# Minibinder design against a WbqC family protein

The target is a WbqC family protein from Bacteroidota.

Target sequence: MIQKEQPVSVLLSTAYLPPIAYFKVFLNCEHAFLEVKEHYVKQSYRNRCLIGSVEGVKTLIIPVIKTTSNHCLVQDVRIDYSQSWQRTHWKTLETAYNTSSFFLYYRDYLEPFYTIQIPFLLDFNLRLWECLCDLLQIKKTLEPTQVYQKNCQPSCLDLRYDLHPKKMLPACLNYEFPSYFQVFIDKTAFLPNLSIVDLLFNKGNASLDYLRL

Starting binder sequence: SELERELAYVQARLASRQENLRNFQAAHRRRVANGELSRGQQRFDRRQIRALKQMIRNDQARIRELRRLIAAQ

Here is the predicted structure of the unmutated complex.
Amino acid sequence: MIQKEQPVSVLLSTAYLPPIAYFKVFLNCEHAFLEVKEHYVKQSYRNRCLIGSVEGVKTLIIPVIKTTSNHCLVQDVRIDYSQSWQRTHWKTLETAYNTSSFFLYYRDYLEPFYTIQIPFLLDFNLRLWECLCDLLQIKKTLEPTQVYQKNCQPSCLDLRYDLHPKKMLPACLNYEFPSYFQVFIDKTAFLPNLSIVDLLFNKGNASLDYLRL
Amino acid sequence: SELERELAYVQARLASRQENLRNFQAAHRRRVANGELSRGQQRFDRRQIRALKQMIRNDQARIRELRRLIAAQ
Repeated sequence: MIQKEQPVSVLLSTAYLPPIAYFKVFLNCEHAFLEVKEHYVKQSYRNRCLIGSVEGVKTLIIPVIKTTSNHCLVQDVRIDYSQSWQRTHWKTLETAYNTSSFFLYYRDYLEPFYTIQIPFLLDFNLRLWECLCDLLQIKKTLEPTQVYQKNCQPSCLDLRYDLHPKKMLPACLNYEFPSYFQVFIDKTAFLPNLSIVDLLFNKGNASLDYLRL
Repeated sequence: SELERELAYVQARLASRQENLRNFQAAHRRRVANGELSRGQQRFDRRQIRALKQMIRNDQARIRELRRLIAAQ
């Protein structure tokens, strides 16, 4: 059997409730870096996630304040709280996952992100990431970049653009997503590589073992 | 039938919860032995274990009831 080389480092974008693949790559490298010095990229996991429902995949999108500049830095992107997105997202999560084994157990830790206003998208995503890592019992850190990384070092896998809701995973990642019970399974086939919350709500602390498969 | 469909769903949920309980308990024991969990995290895990055991008991009871209802048709 030919073994694929694992990257020493990976470079990731910020992500809202990141997909399972994001966590898998984070756990399967020696050093993981969060790119915080780039220009914002629209229509990506930076402000949206994919969850399951009885109707199939649903997208949850954090609205951001529009700017007149095409060169807004990701660290300067502000969440648009003039829209009721927090109530909409939380209601959608409850409807999708209320009957899952672990939603009610984790709700008290996640619900504050849908009531308290954090002005910047990068800060919101990072605080939510830290909460998710605590719930998953992950101790590894995601290290913010100090300067913009135009080109990754040769030993660093650049995933800032290839982890995307509308793209297939890069072939070098070759991850499998074995099925697990999803509360909507009687209405749809198994939906792989959803937001980490689908895994967390359905498998609880066994989620970490799934991520290491 | 609607009852048969629900029975199949609850059976799948039960199997998933039983597997999750086994994996959860094994991971908890390993992490406690390795000094990887604070006292608060240990209490959090014990609450999850108790809740999952109750959900398993509820699913088992629902399966027994569904079988009785199907047999009465």

All structures and binding outcomes here are computational estimates, and none has been measured.

## Helix 1 along the target's loops

The first variant pairs A12G with R17Q and is predicted to boost binding greatly. In the starting binder, Ala12 rests against target Phe181 and Arg17 hydrogen-bonds to target Ser101; their replacements only graze those residues. The binder shifts, and its Tyr9 gains packing against target Ile185, its Asn20 bonds to target Ser101, and its Asn23 backbone bonds to target Asn205. Smaller side chains may let helix 1 settle more favorably, though neither swap can be credited alone. This variant becomes the template.

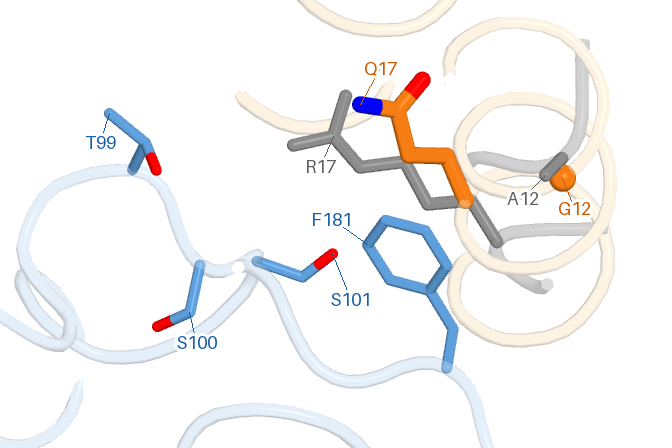
A12G and R17Q near target Ser101 and Phe181, with old side chains in gray, new ones in orange and target residues in blue. These views use one predicted model apiece and draw its polar contacts as dashes; some don't hold up in repeat predictions, and the text doesn't count them.

N23W, also on helix 1, is predicted to diminish binding sharply. Tryptophan keeps the contact with target Ala206 and reaches target Asp209, but the bond from the binder's backbone to target Asn205 disappears. A bulky ring may keep the helix from lying close to this loop. The template keeps Asn23.

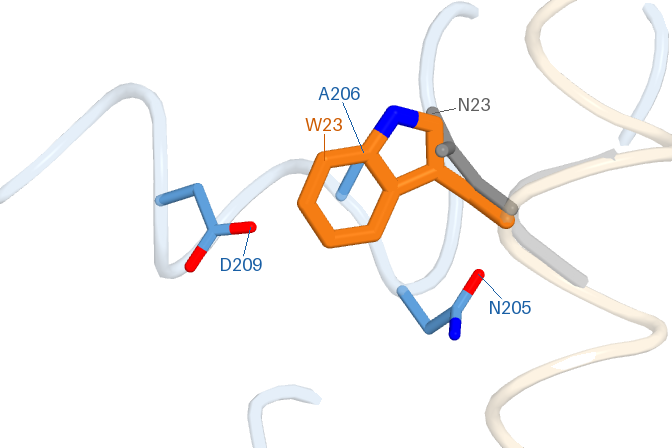
N23W beside target Asn205, Ala206 and Asp209.

## Both helices around target Phe102 and Tyr105

Together, S1N and D45Y are predicted to diminish binding. Binder position 1 has no lasting target contact either way. On helix 2, Asp45 accepts a hydrogen bond from target Tyr105, whereas the larger tyrosine only brushes target Gln137, and binder Tyr9 also loses target Ile185. D45Y is the likelier cause, though it is not isolated, and neither swap is kept.

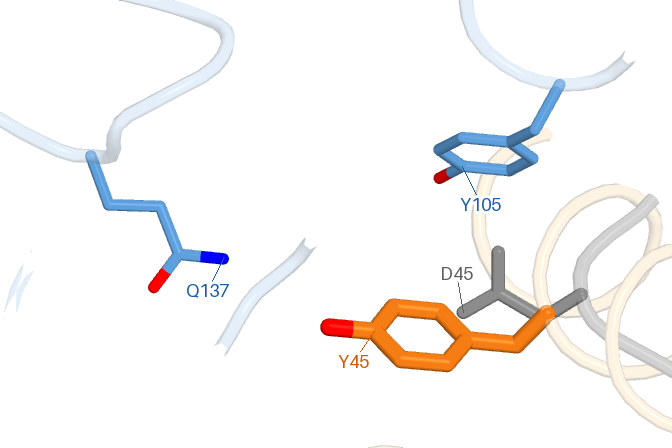
D45Y with target Tyr105 and Gln137.

Combining F24L with L52N is expected to diminish binding severely. Binder Phe24 packs against target Phe102 and Tyr105; leucine keeps Phe102 but trades Tyr105 for Asn205 and Ala206. Binder Leu52 covers target Ser101 and Phe102, while polar asparagine hardly reaches Phe102. The binder moves and gains some contacts, but its Asn20 loses target Ser101 and Phe102, and its Asn23 loses the bond to target Asn205. Thinner hydrophobic cover over the target's rings plausibly explains the result, and the template stands.

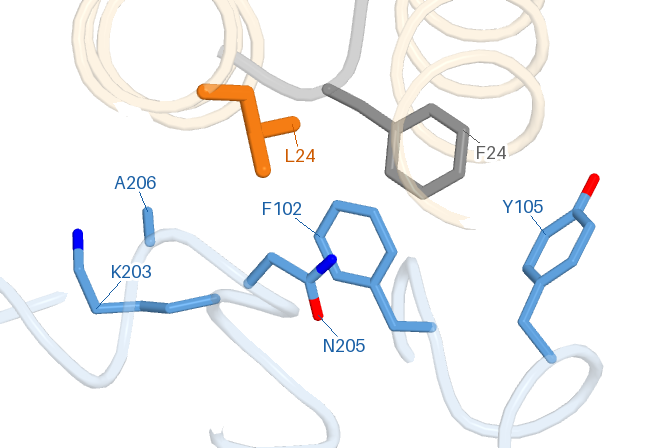
F24L among target Phe102, Tyr105, Asn205 and Ala206.

A predicted drop in binding follows Q48L on helix 2. Binder Gln48 hydrogen-bonds to the backbone of target Ser101 while lying against target Phe102 and Tyr105. Leucine preserves that packing but cannot make the bond, which probably helps position the helix: binder Leu52 also slips off target Phe102, and binder Met55 off target Ser101. Gln48 stays.

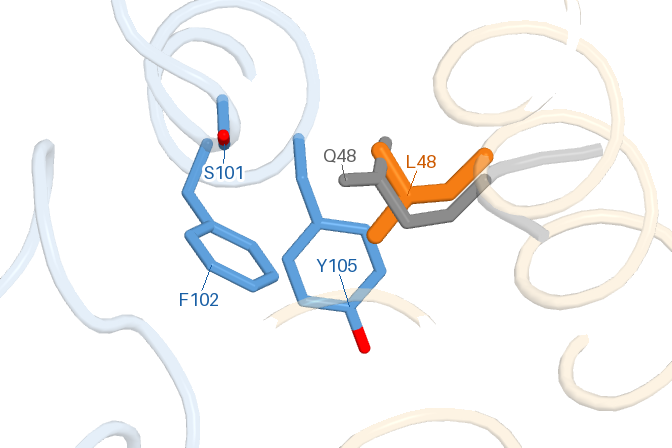
Q48L beside target Ser101, Phe102 and Tyr105.

The variant carrying N20E and Q48Y is predicted to diminish binding drastically. In the template, Asn20 bonds to target Ser101 and the backbone of target Asn202 while touching target Phe102. Glutamate is longer and lacks an amide donor, and tyrosine is much bulkier than Gln48. The variant has no reliable modelled placement, so its contacts are unknown, and it is set aside.

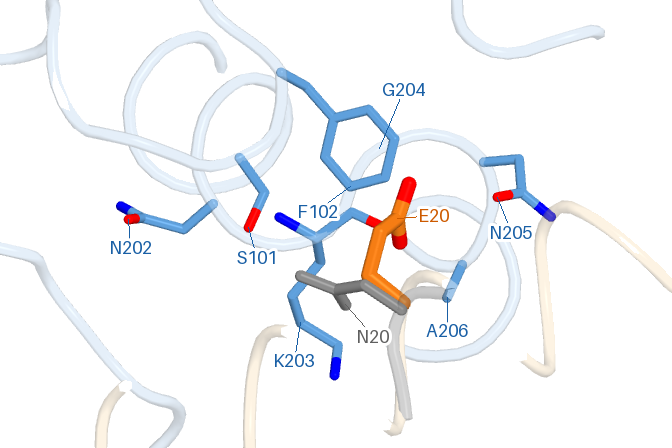
N20E, with the variant laid onto the template's pose, near target Ser101, Phe102 and Asn202.

## Helix 1 at the Phe181 patch

With Y9R and S16P, the prediction is for greatly diminished binding. Binder Tyr9 lies across target Phe181, Val183, Ile185 and Asp186 and bonds to the Val183 backbone; arginine merely skims Asp186. Proline at binder position 16 still touches target Phe181, as serine does, but prolines tend to distort helices. The binder shifts and loses contacts with target Tyr105 and Asn205, despite a new salt bridge from its Arg30 to target Asp209. Either swap could be responsible, and neither is retained.

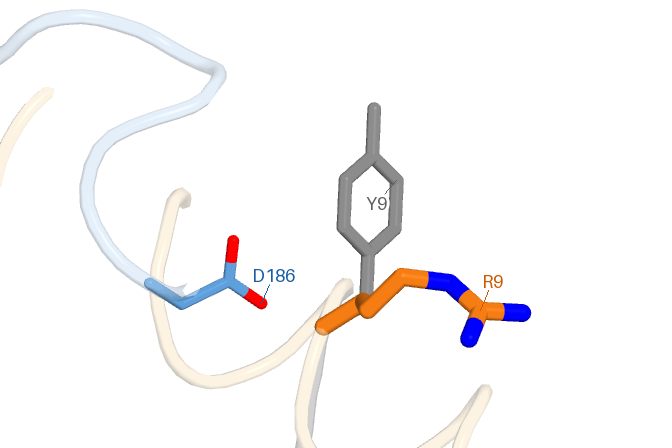
Y9R near target Asp186, with the old binder laid onto the new pose.

## Helix 2 beside Ser101, and the interface rim

Q48M is predicted to diminish binding. Methionine is close to glutamine in length and still packs against target Phe102 and Tyr105, but the bond to the target Ser101 backbone is gone, and binder Leu52 loses Ser101 too. As with leucine, packing alone seems insufficient, so the template is unchanged.

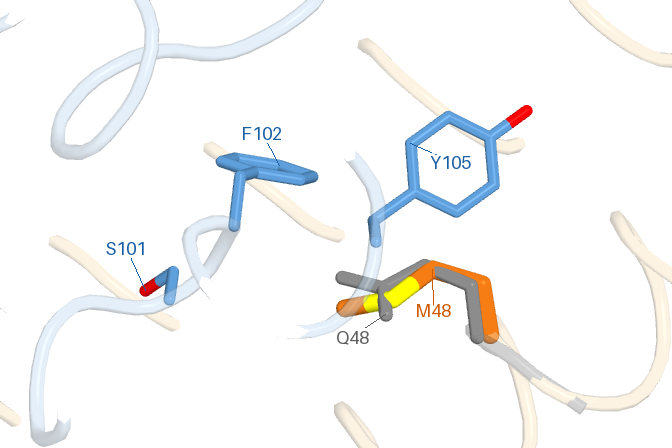
Q48M with target Ser101, Phe102 and Tyr105.

Pairing R31K with Q48R is expected to diminish binding steeply. On helix 1, either residue at position 31 only grazes target Gln137. Binder Arg48 preserves the bond to the target Ser101 backbone and the packing against Tyr105, but loses Phe102. This suggests that position 48 needs both the bond and a close fit, although the swaps are not separated. Both are dropped.

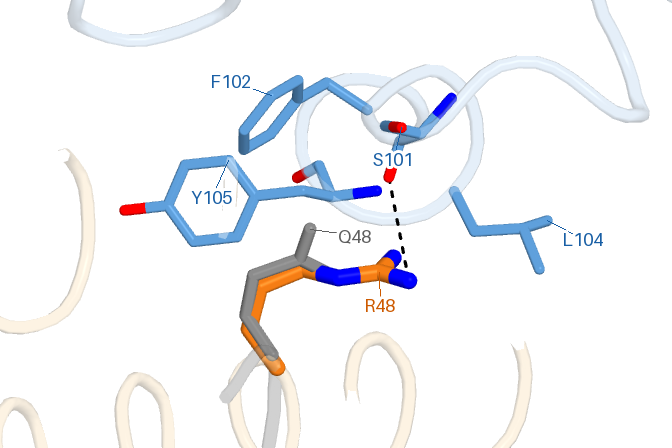
Q48R near target Ser101, Phe102 and Tyr105.

R31N leaves predicted binding about the same. Asparagine, like arginine, makes only glancing contact with target Gln137, so length and charge appear unimportant here. That points toward Q48R as the source of the previous loss. The template keeps Arg31.

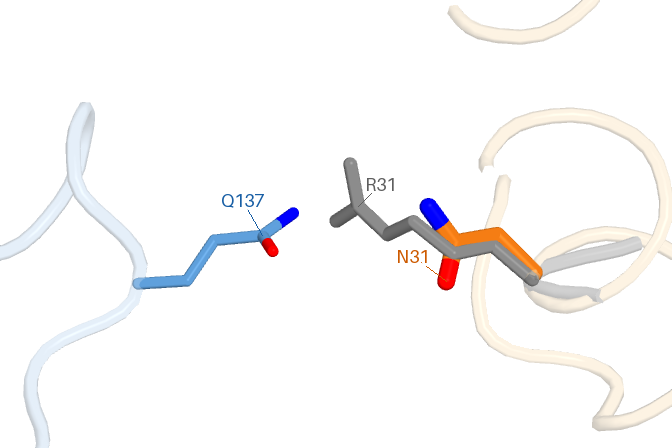
R31N beside target Gln137.

Predicted binding is essentially unchanged by G40E on helix 2. Neither glycine nor glutamate makes a persistent target contact, so the added charge apparently has no partner. The swap is not adopted.

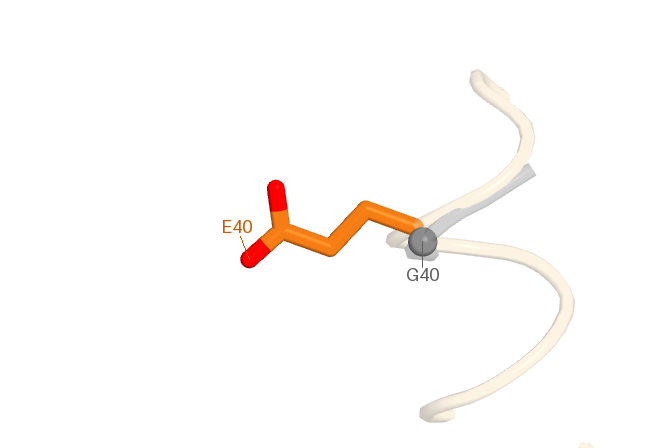
G40E, with no target residue close enough to be drawn.

## Helix 1 against the Asn202 to Ala206 stretch

E19W and N23R together are predicted to diminish binding heavily. Binder position 19 scarcely meets target Lys203 with either side chain. Binder Arg23 keeps target Ala206 and forms a salt bridge with target Asp209, yet the backbone bond to target Asn205 is lost, as is binder Tyr9's packing against target Val183. The echo of N23W suggests that a large residue at 23 costs more than reaching Asp209 returns, though E19W may contribute. The template stays.

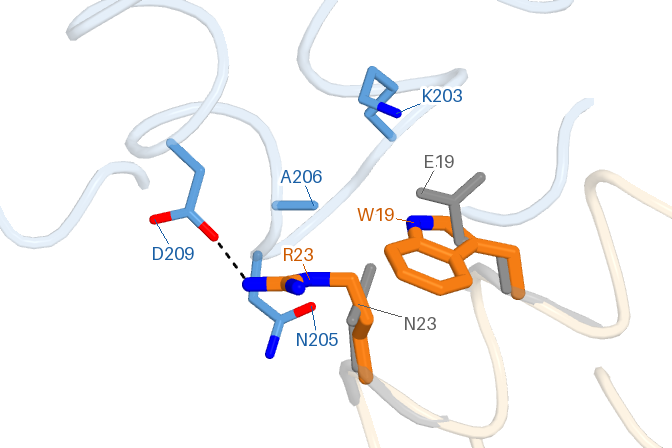
E19W and N23R with target Lys203, Asn205, Ala206 and Asp209.

For N20H with F24V, binding is expected to be greatly diminished. Histidine puts a ring where binder Asn20 links target Ser101 and Asn202, and valine offers far less surface than binder Phe24 presents to target Phe102 and Tyr105. These are only possible causes, because the variant cannot be placed with confidence. Neither swap goes forward.

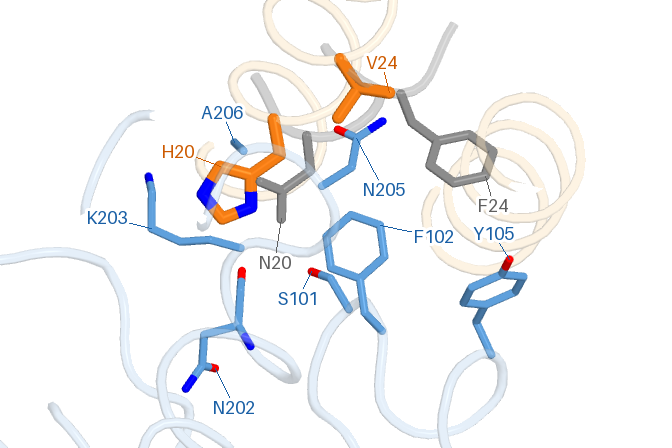
N20H and F24V near target Ser101, Phe102, Tyr105 and Asn202.

The combination of N20F and N23L is predicted to diminish binding sharply. Both binder asparagines become hydrophobic, and phenylalanine cannot form Asn20's side-chain hydrogen bonds. Again there is no dependable pose from which to read contacts or divide the effect, and the template keeps both asparagines.

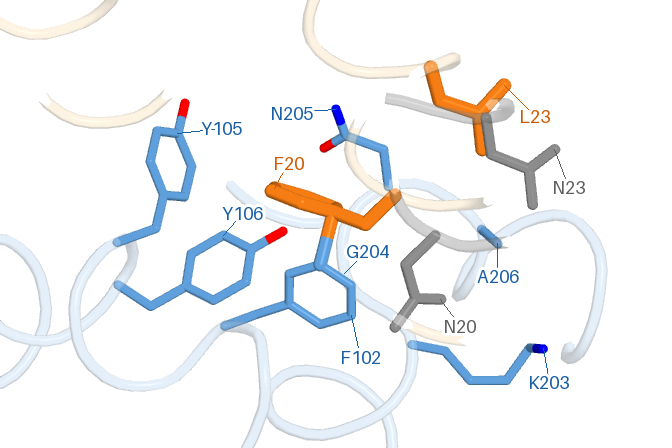
N20F and N23L near target Phe102, Lys203, Asn205 and Ala206.

## Helix 2 along Ser101 to Tyr109, and the rim

F44K is predicted to boost binding. Binder Phe44 packs against target Tyr105 and Tyr109. Lysine keeps both contacts, adds a hydrogen bond to the Tyr105 backbone and forms a salt bridge with target Asp108. Its carbon chain can lie along the rings while its charged tip reaches polar partners, which likely accounts for the gain. This variant becomes the template.

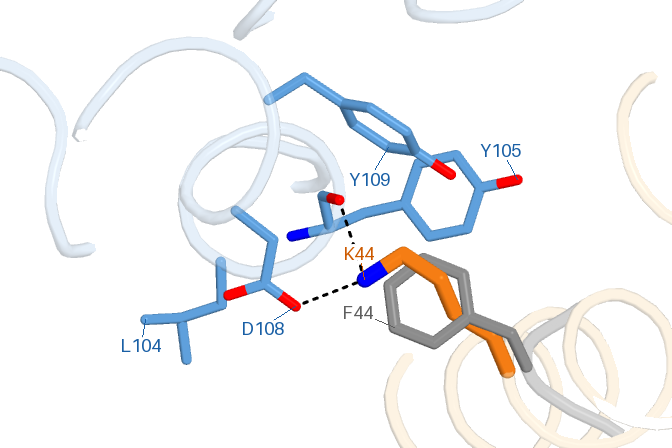
F44K among target Leu104, Tyr105, Asp108 and Tyr109.

M55Y makes little difference to predicted binding. Tyrosine rests against target Ser101 just as methionine does, and its ring and hydroxyl find no additional partner. The template retains Met55.

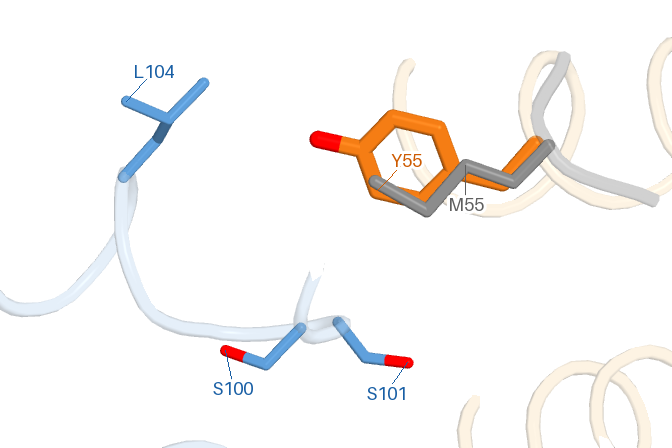
M55Y beside target Ser100, Ser101 and Leu104.

With R31D, predicted binding holds roughly steady. Aspartate reverses the charge at this helix 1 position and still only skims target Gln137, supporting the view that the site contributes little. Arg31 remains.

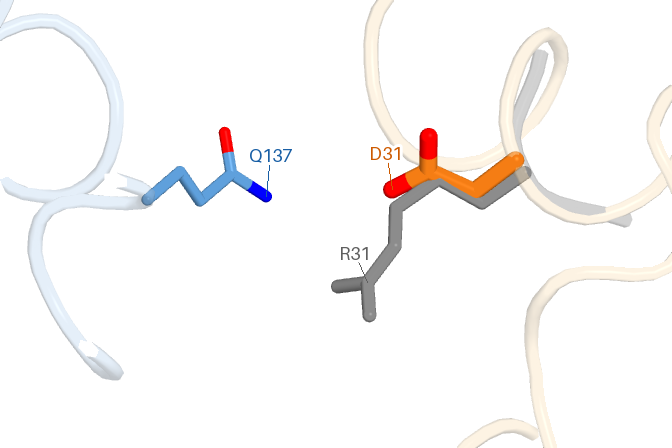
R31D near target Gln137.

## The resulting design and the target's preferences

The best design carries A12G, R17Q and F44K. It is predicted to bind far better than the starting binder, and its interface is modelled with confidence.

Final binder sequence: SELERELAYVQGRLASQQENLRNFQAAHRRRVANGELSRGQQRKDRRQIRALKQMIRNDQARIRELRRLIAAQ

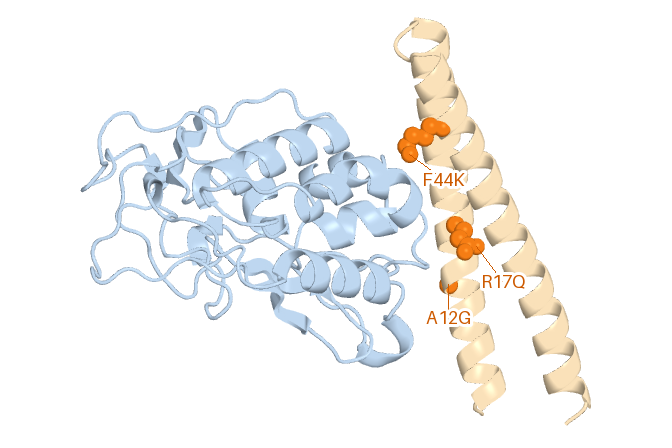
The whole final complex, with the target in pale blue, the binder in pale orange and side chains that differ from the start as orange spheres.

On binder helix 1, the predictions favor an aromatic Tyr9 on the target patch from Phe181 to Asp186, supported by binder Arg13 and Ser16 against target Phe181. They also favor Gly12 and Gln17, known only as a pair. Binder Asn20 supplies a short amide linking target Ser101 and Asn202, compact Asn23 lets the backbone bond to target Asn205, and Phe24 covers target Phe102 and Tyr105. The evidence for binder positions 9, 20 and 24 comes only from paired swaps.

On binder helix 2, single swaps give the clearest guidance. The predictions favor lysine over phenylalanine at 44, where it lies along the target's tyrosines and pairs with target Asp108. At 48 they favor glutamine, which both bonds to the target Ser101 backbone and packs against target Phe102 and Tyr105. Binder Gln41 and Asp45 add hydrogen bonds to target Tyr105, and Leu52 provides hydrophobic cover for target Phe102. Binder positions 31, 40 and 55 tolerate the swaps tried without predicted gain.

The predictions argue against bulky residues at binder position 23 and purely hydrophobic ones at 48. Less directly, they discourage replacing Tyr9, Asn20 or Asp45, shrinking Phe24, making position 52 polar or putting proline in helix 1. New charge pairs look most useful when the surrounding packing and hydrogen bonds survive.